Designing a minibinder for an Actinomycetes DUF2218 domain-containing protein

Target sequence: MTILSSRADVPTDAPARYAKQLVSHLGRKAPFTEDADGAWTITVGEARGRILVGDGVLTLHVEASDVETLDRLEHALGSHLERFGARAGLTVAWRRDAD

Starting binder: SRKVRRLIRRLRRLVRSGNSSDDEIFDTLIDALDEMESYGADYLADEIGDIVREMPRDLREEAIRFIEAREEDYGSRVARRILRRLRRLS

Predicted structure:
């Protein structure tokens, strides 16, 4: 069984503020869990999303067992971040791992 | 609830002081919205709308986008009422 993954690194001067917006908004159905590295993780069915707060960057990572689910996670995280950060011009460019 | 009113008072003070960071203001806004939705405190939504209107323009627009997403994605009654208040004030 293949695990598909995708990553986006979003430069921003407010990575913690946008991370909290994502965690609060997307966590209404299932809570995010903070791990030992300070990343926020949500699991929905067989899929997993992660939000990592860096210095001047917000990193989004998604994993799923099929392309349709991966597409949905990319859209959920990416479109909400772009919406929340529209004033700052945030754009999310997903980069899938090589097949 | 008493916690919701405390969060609203803090949010109002942070916005009106003019010295508070955008991160601190937004952190308090999120906490207030989460608490209001948890307790069904939509009757306090107009106060949030009034505070959001007083925010500096860039932060106000960011707040409105966040609140719109809560209504659109989850049908939040608190968010809907805040947005109605903002439209009536404009």
């Amino acid at each position: 069984m293949t695990i598909l993954s995708s990553r986006a690194d979003v430069p921003t001067d407010a990575p913690a503020r946008y991370a909290k917006q994502l965690v609060s908004h997307l966590g209404r159905k299932a809570p995010f869990t903070e791990d030992a590295d300070g990343a926020w993780t949500i699991t929905v069915g067989e899929a997993r999303g992660r939000i990592l707060v860096g210095d001047g960057v917000l990193t989004l990572h998604v994993e799923a067992s099929d392309v349709e689910t991966l597409d949905r996670l990319e859209h959920a995280l990416g479109s909400h971040l772009e919406r929340f950060g529209a004033r700052a011009g945030l754009t999310v460019a997903w980069r899938r791992d090589a097949d | 609830s008493r916690k919701v009113r405390r969060l609203i008072r803090r949010l109002r003070r942070l916005v009106r002081s003019g010295n508070s960071s955008d991160d601190e203001i937004f952190d308090t806004l999120i906490d207030a919205l989460d608490e209001m939705e948890s307790y069904g405190a939509d009757y306090l939504a107009d106060e949030i709308g009034d505070i959001v209107r007083e925010m500096p323009r860039d932060l106000r627009e960011e707040a409105i986008r966040f609140i719109e997403a809560r209504e659109e994605d989850y049908g939040s009654r608190v968010a809907r009422r805040i947005l109605r208040r903002l439209r009536r004030l404009s």

All structures and binding outcomes here are computed predictions, not laboratory measurements.

Step 1. Problem: D31, in the binder's second helix, forms a salt bridge with target K20. What does D31→N do? Solution: The variant outperforms the starting design in silico and becomes the incumbent, the best design so far. N31 hydrogen-bonds to K20, while binder D27 stops resting against that lysine. A neutral residue may suit this acidic stretch of helix, though the contacts do not explain the gain.

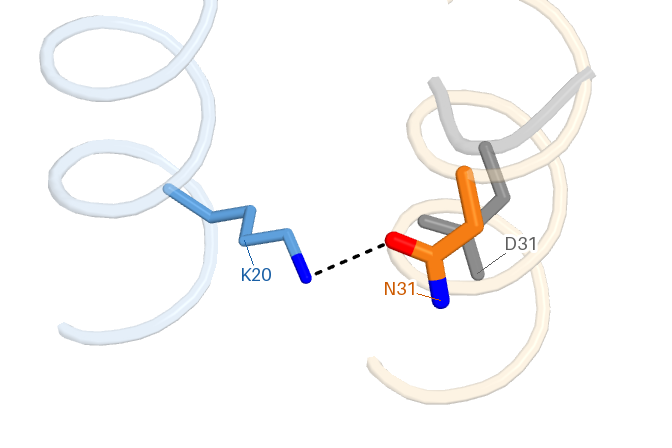
D31→N beside target K20, with the old side chain gray, the new one orange and target residues blue. Each close-up shows one of several predicted models, with close polar atoms joined by dashes; a bond that most other predictions lack is treated as absent in the text.

Step 2. Problem: E62, in the binder's fourth helix, pairs with target R17, lies against Y18 and hydrogen-bonds to Q21. How does E62→R fare? Solution: It is predicted to bind much worse and is dropped. The model cannot place this variant reliably. Reversing the charge probably turns attraction to R17 into repulsion.

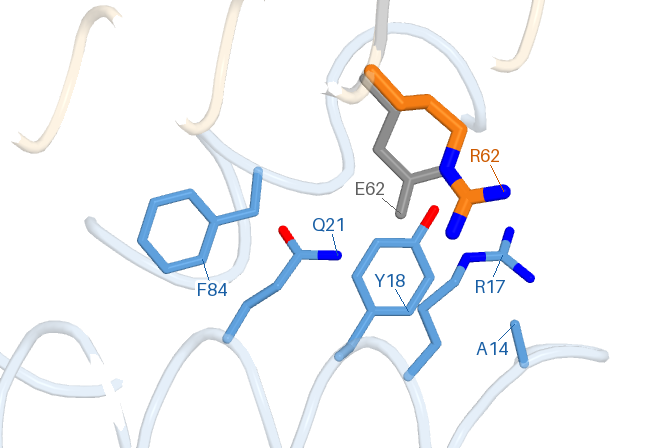
E62→R overlaid on the earlier design's pose, near target R17, Y18 and Q21.

Step 3. Problem: Binder D27 makes a salt bridge with target K20. What follows from D27→F? Solution: The prediction is essentially unchanged, so the incumbent stays. F27 lies against target A16, R17 and K20. Contact with their nonpolar portions may make up for the lost charge pair.

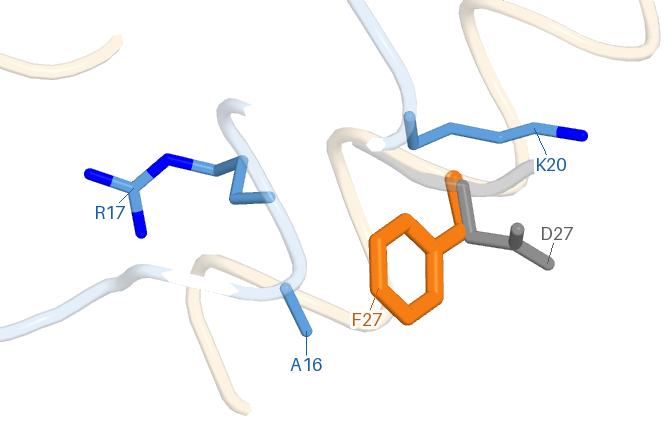
D27→F with target A16, R17 and K20.

Step 4. Problem: A69, in the binder's fourth helix, sits against target R83. What is the effect of A69→G? Solution: The substitution is expected to hurt and is not kept. G69 only grazes target H25 and R83. Alanine's methyl group probably fills a small space, and glycine also tends to loosen a helix.

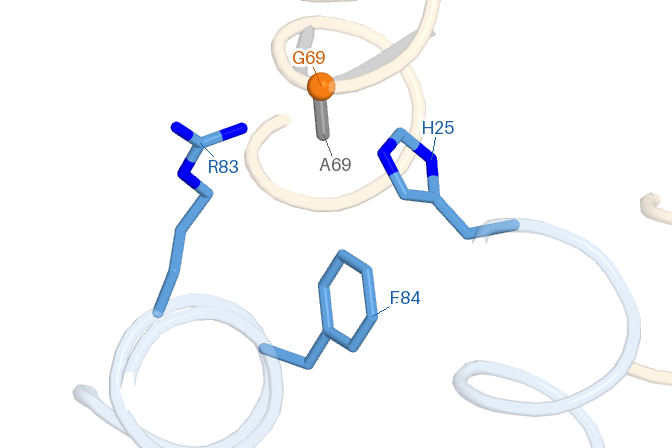
A69→G with target H25, R83 and F84.

Step 5. Problem: F26, in the binder's second helix, rests on target R17 and Q21. How does F26→E compare? Solution: It falls far behind the incumbent in the prediction. E26 still touches both residues and hydrogen-bonds to Q21, while binder E62 loses its own bond to Q21. Despite the arginine nearby, a charge may be costly in this tight spot.

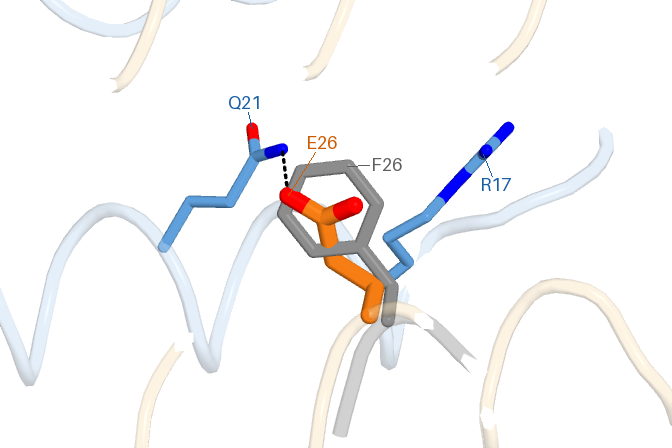
F26→E with target R17 and Q21.

Step 6. Problem: F66, in the binder's fourth helix, lies against target Q21 and F84. What happens with F66→T? Solution: By the model, the variant is much less likely to bind, and F66 stays. T66 hardly reaches either residue. Binder I30 also loses contact with target Q21, and binder Y74 with target K29. Threonine seems too small to fill the ring's space.

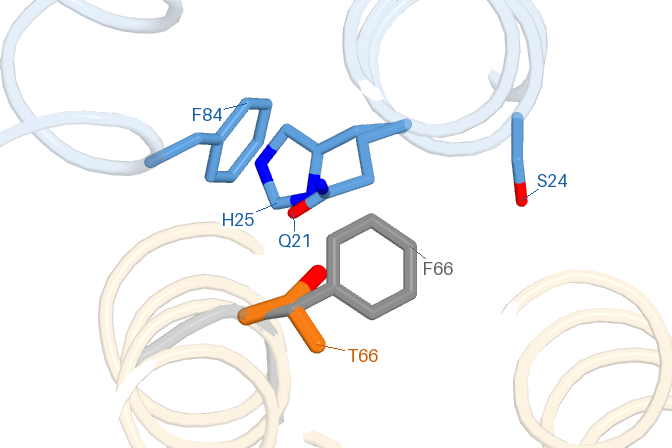
F66→T with target Q21, S24, H25 and F84.

Step 7. Problem: What does F66→G do to the same binder contact with target Q21 and F84? Solution: This variant also underperforms badly in silico and is dropped. G66 just brushes Q21, and the contacts of binder A69 with target R83 and binder Y74 with target K29 disappear. Both substitutions suggest that bulk at position 66 helps seat the surrounding helix.

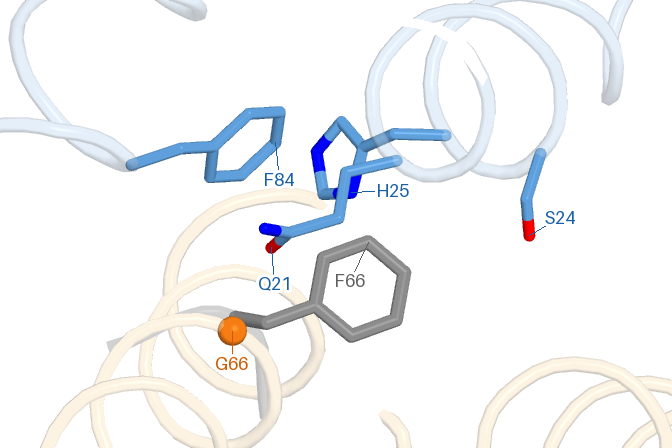
F66→G with target Q21, S24, H25 and F84.

Step 8. Problem: I30, in the binder's second helix, nestles against target K20 and Q21. How does I30→R fare? Solution: Predicted binding is much worse, so I30 remains. No trustworthy bound arrangement emerges. Arginine probably fits this nonpolar contact poorly, and it would bring a positive charge close to K20.

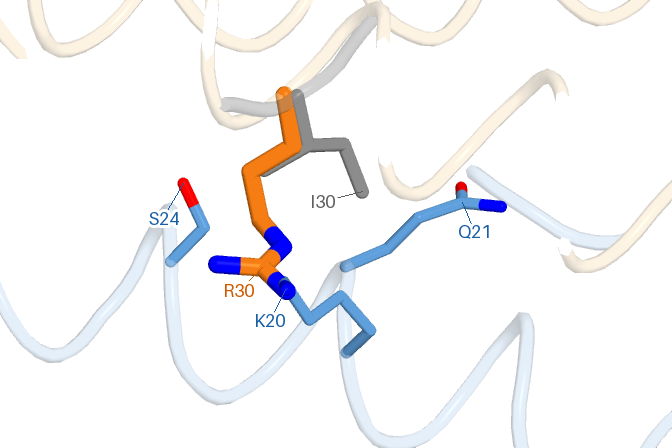
I30→R overlaid on the earlier design's pose, near target K20, Q21 and S24.

Step 9. Problem: Binder D27 pairs with target K20. What comes of D27→E? Solution: The variant ties with the incumbent in silico and is not adopted. E27 keeps the salt bridge, the flexible lysine presumably accommodating the longer acid. Together with step 3, this suggests a tolerant position.

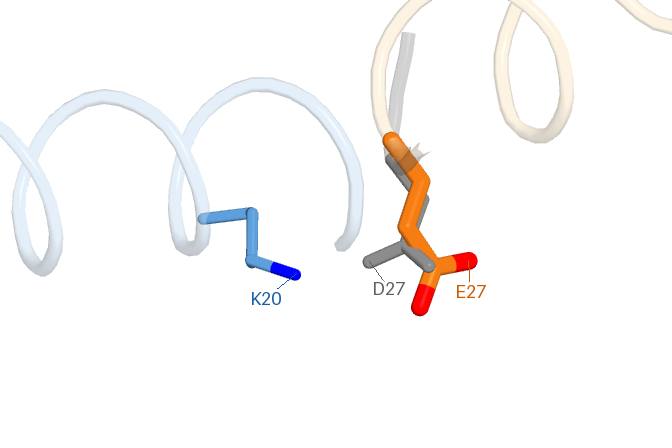
D27→E with target K20.

Step 10. Problem: Binder F26 touches target R17 and Q21. What does F26→L do? Solution: The substitution is expected to hurt greatly and is discarded. L26 touches R17 but not Q21. Binder D22 and D23 gain contacts with R17, while binder E62 no longer lies against target Y18, nor binder A69 against target R83. Being hydrophobic is apparently not enough, and branched leucine may lack the reach or shape.

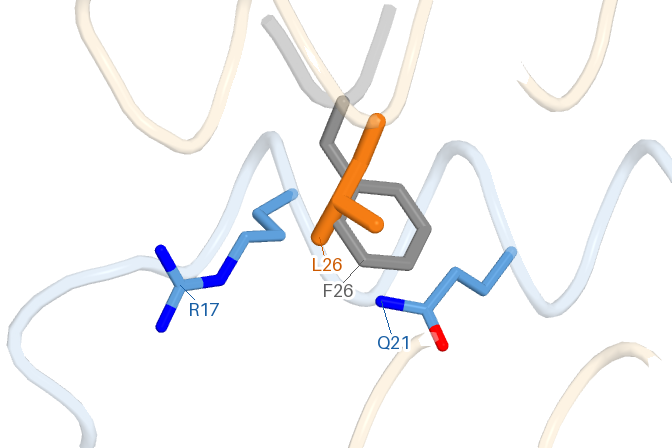
F26→L with target R17 and Q21.

Step 11. Problem: E61, in the binder's fourth helix, forms a salt bridge with target R87. What is the effect of E61→D? Solution: The prediction shows no clear difference, and E61 stays. D61 makes the same salt bridge, so either length of acid seems to serve.

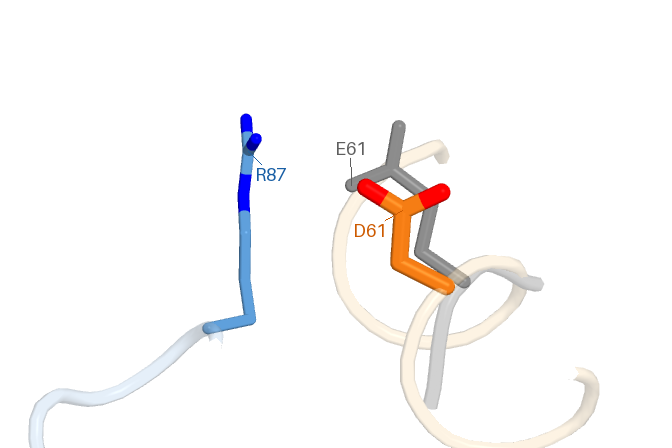
E61→D with target R87.

Step 12. Problem: Binder N31 hydrogen-bonds to target K20. How does N31→G compare? Solution: The two designs come out level in the prediction, and N31 is retained. G31 has no lasting contact with the target. The hydrogen bond therefore looks dispensable, and the gain in step 1 may owe more to removing aspartate than to adding asparagine.

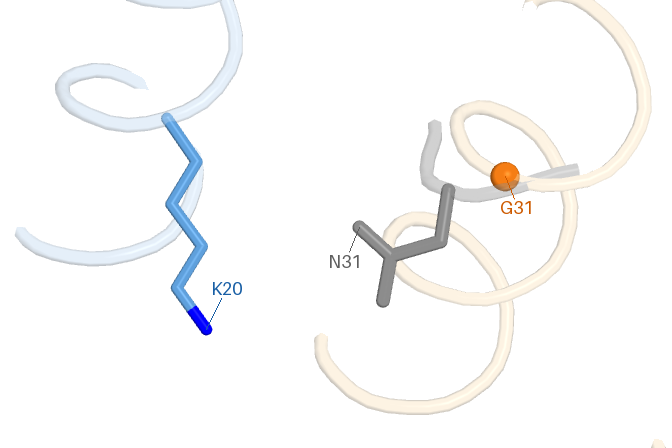
N31→G with target K20.

Step 13. Problem: Binder F26 rests on target R17 and Q21. What happens with F26→M? Solution: The variant is predicted to bind better and becomes the incumbent. M26 keeps both contacts. Binder D23 now lies against R17, and binder E62 gains a hydrogen bond to target Y18, though that bond also appeared in variants that did not improve. Methionine is uncharged, unlike glutamate, and longer than leucine, and it may settle in more easily than a rigid ring.

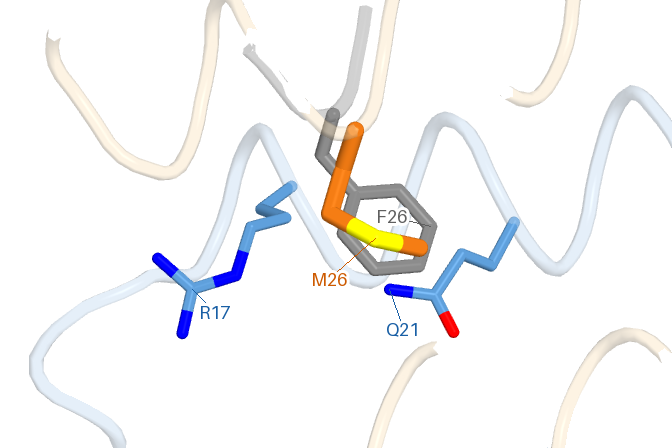
F26→M with target R17 and Q21.

Step 14. Problem: In the incumbent, binder A69 touches target R83 and F84. What does A69→Y do? Solution: It comes out behind in the prediction, so A69 stays. Y69 touches the same residues, and binder D73 gains a salt bridge to R83, but the two contacts gained in step 13 vanish. The large ring may shift the binder. With glycine also unfavorable, this site seems to suit a small side chain.

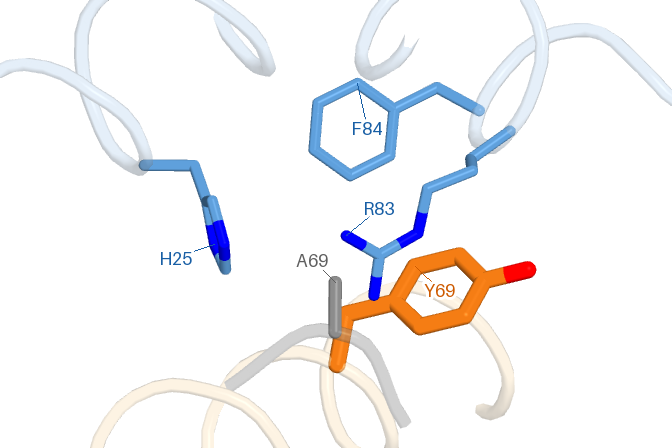
A69→Y with target H25, R83 and F84.

Step 15. Problem: D58, in the binder's fourth helix, makes a salt bridge with target R87. How does D58→F fare? Solution: The model finds it about as likely to bind as the incumbent, which stands. F58 lies against R87. An aromatic ring can interact well with arginine, which may offset the lost salt bridge, and binder E61 still supplies an acid there.

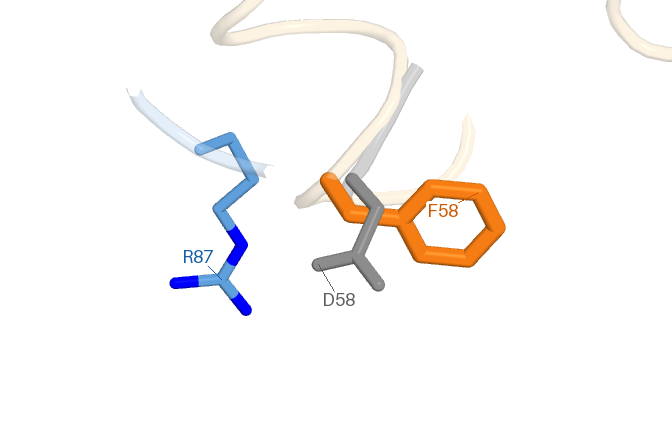
D58→F with target R87.

Step 16. Problem: Binder E61 still pairs with target R87. What does E61→D do with M26 in place? Solution: Predicted binding again holds steady, and the substitution is not carried forward. D61 preserves the salt bridge, supporting the idea that the acid's length matters little.

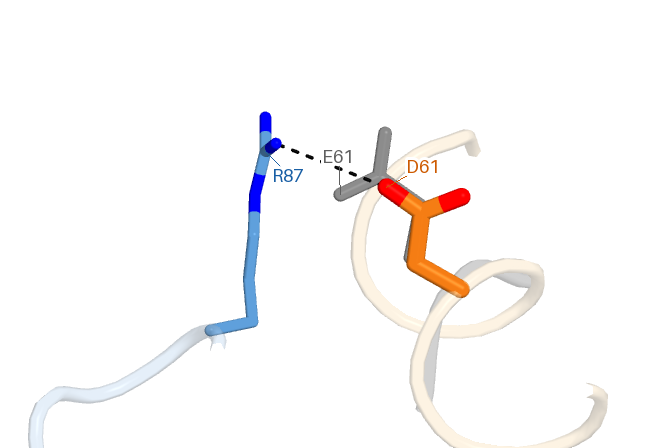
E61→D with target R87.

Step 17. Problem: Binder I30 sits against target K20 and Q21. What follows from I30→N? Solution: The variant underperforms the incumbent by a wide margin in silico and is dropped. N30 gives up both contacts and hydrogen-bonds to target S24. Binder N31 loses its bond to K20, and binder R70 its bond to S24. As with arginine, a polar side chain seems a poor replacement for isoleucine's hydrophobic bulk.

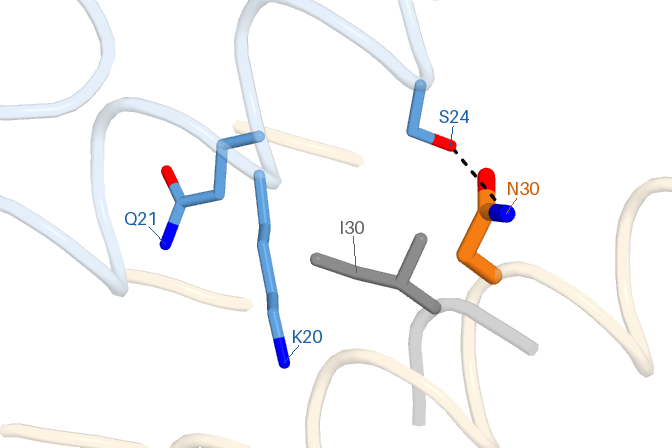
I30→N with target K20, Q21 and S24.

The best design carries F26→M/D31→N. It is predicted to bind better than the starting design, and its interface is modelled with confidence.

Final binder: SRKVRRLIRRLRRLVRSGNSSDDEIMDTLINALDEMESYGADYLADEIGDIVREMPRDLREEAIRFIEAREEDYGSRVARRILRRLRRLS

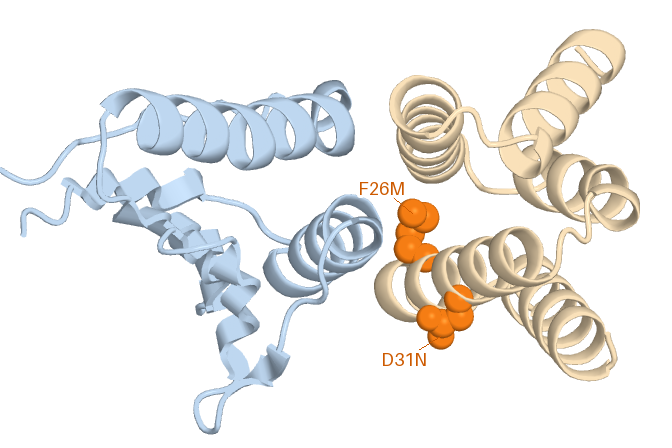
The whole final complex, with the target pale blue, the binder pale orange and the side chains that differ from the start as orange spheres.

The predictions favor a binder that surrounds target Q21 with well-fitting hydrophobic side chains. These are methionine at binder position 26, which also meets target R17, isoleucine at 30, which also meets K20, and phenylalanine at 66, which also meets F84. They favor an acid at binder position 62, facing target R17, Y18 and Q21, and alanine at 69, beside target R83 and F84.

The other positions tested look more forgiving. Facing target K20, binder position 27 accepts either acid or phenylalanine, and 31 does well with neutral asparagine or glycine. Facing target R87, binder position 58 accepts aspartate or phenylalanine, and 61 either acid. Further modelled contacts, including binder E37 with target R28, E72 with R83, and D73 and Y74 with H25, were not tested by substitution.

The predictions argue against glutamate or leucine at binder position 26, polar or charged residues at 30, a positive charge at 62, small residues at 66, and glycine or a large ring at 69. On this positively charged target surface, they generally favor preserving the close fit around Q21 over trading it for a new hydrogen bond.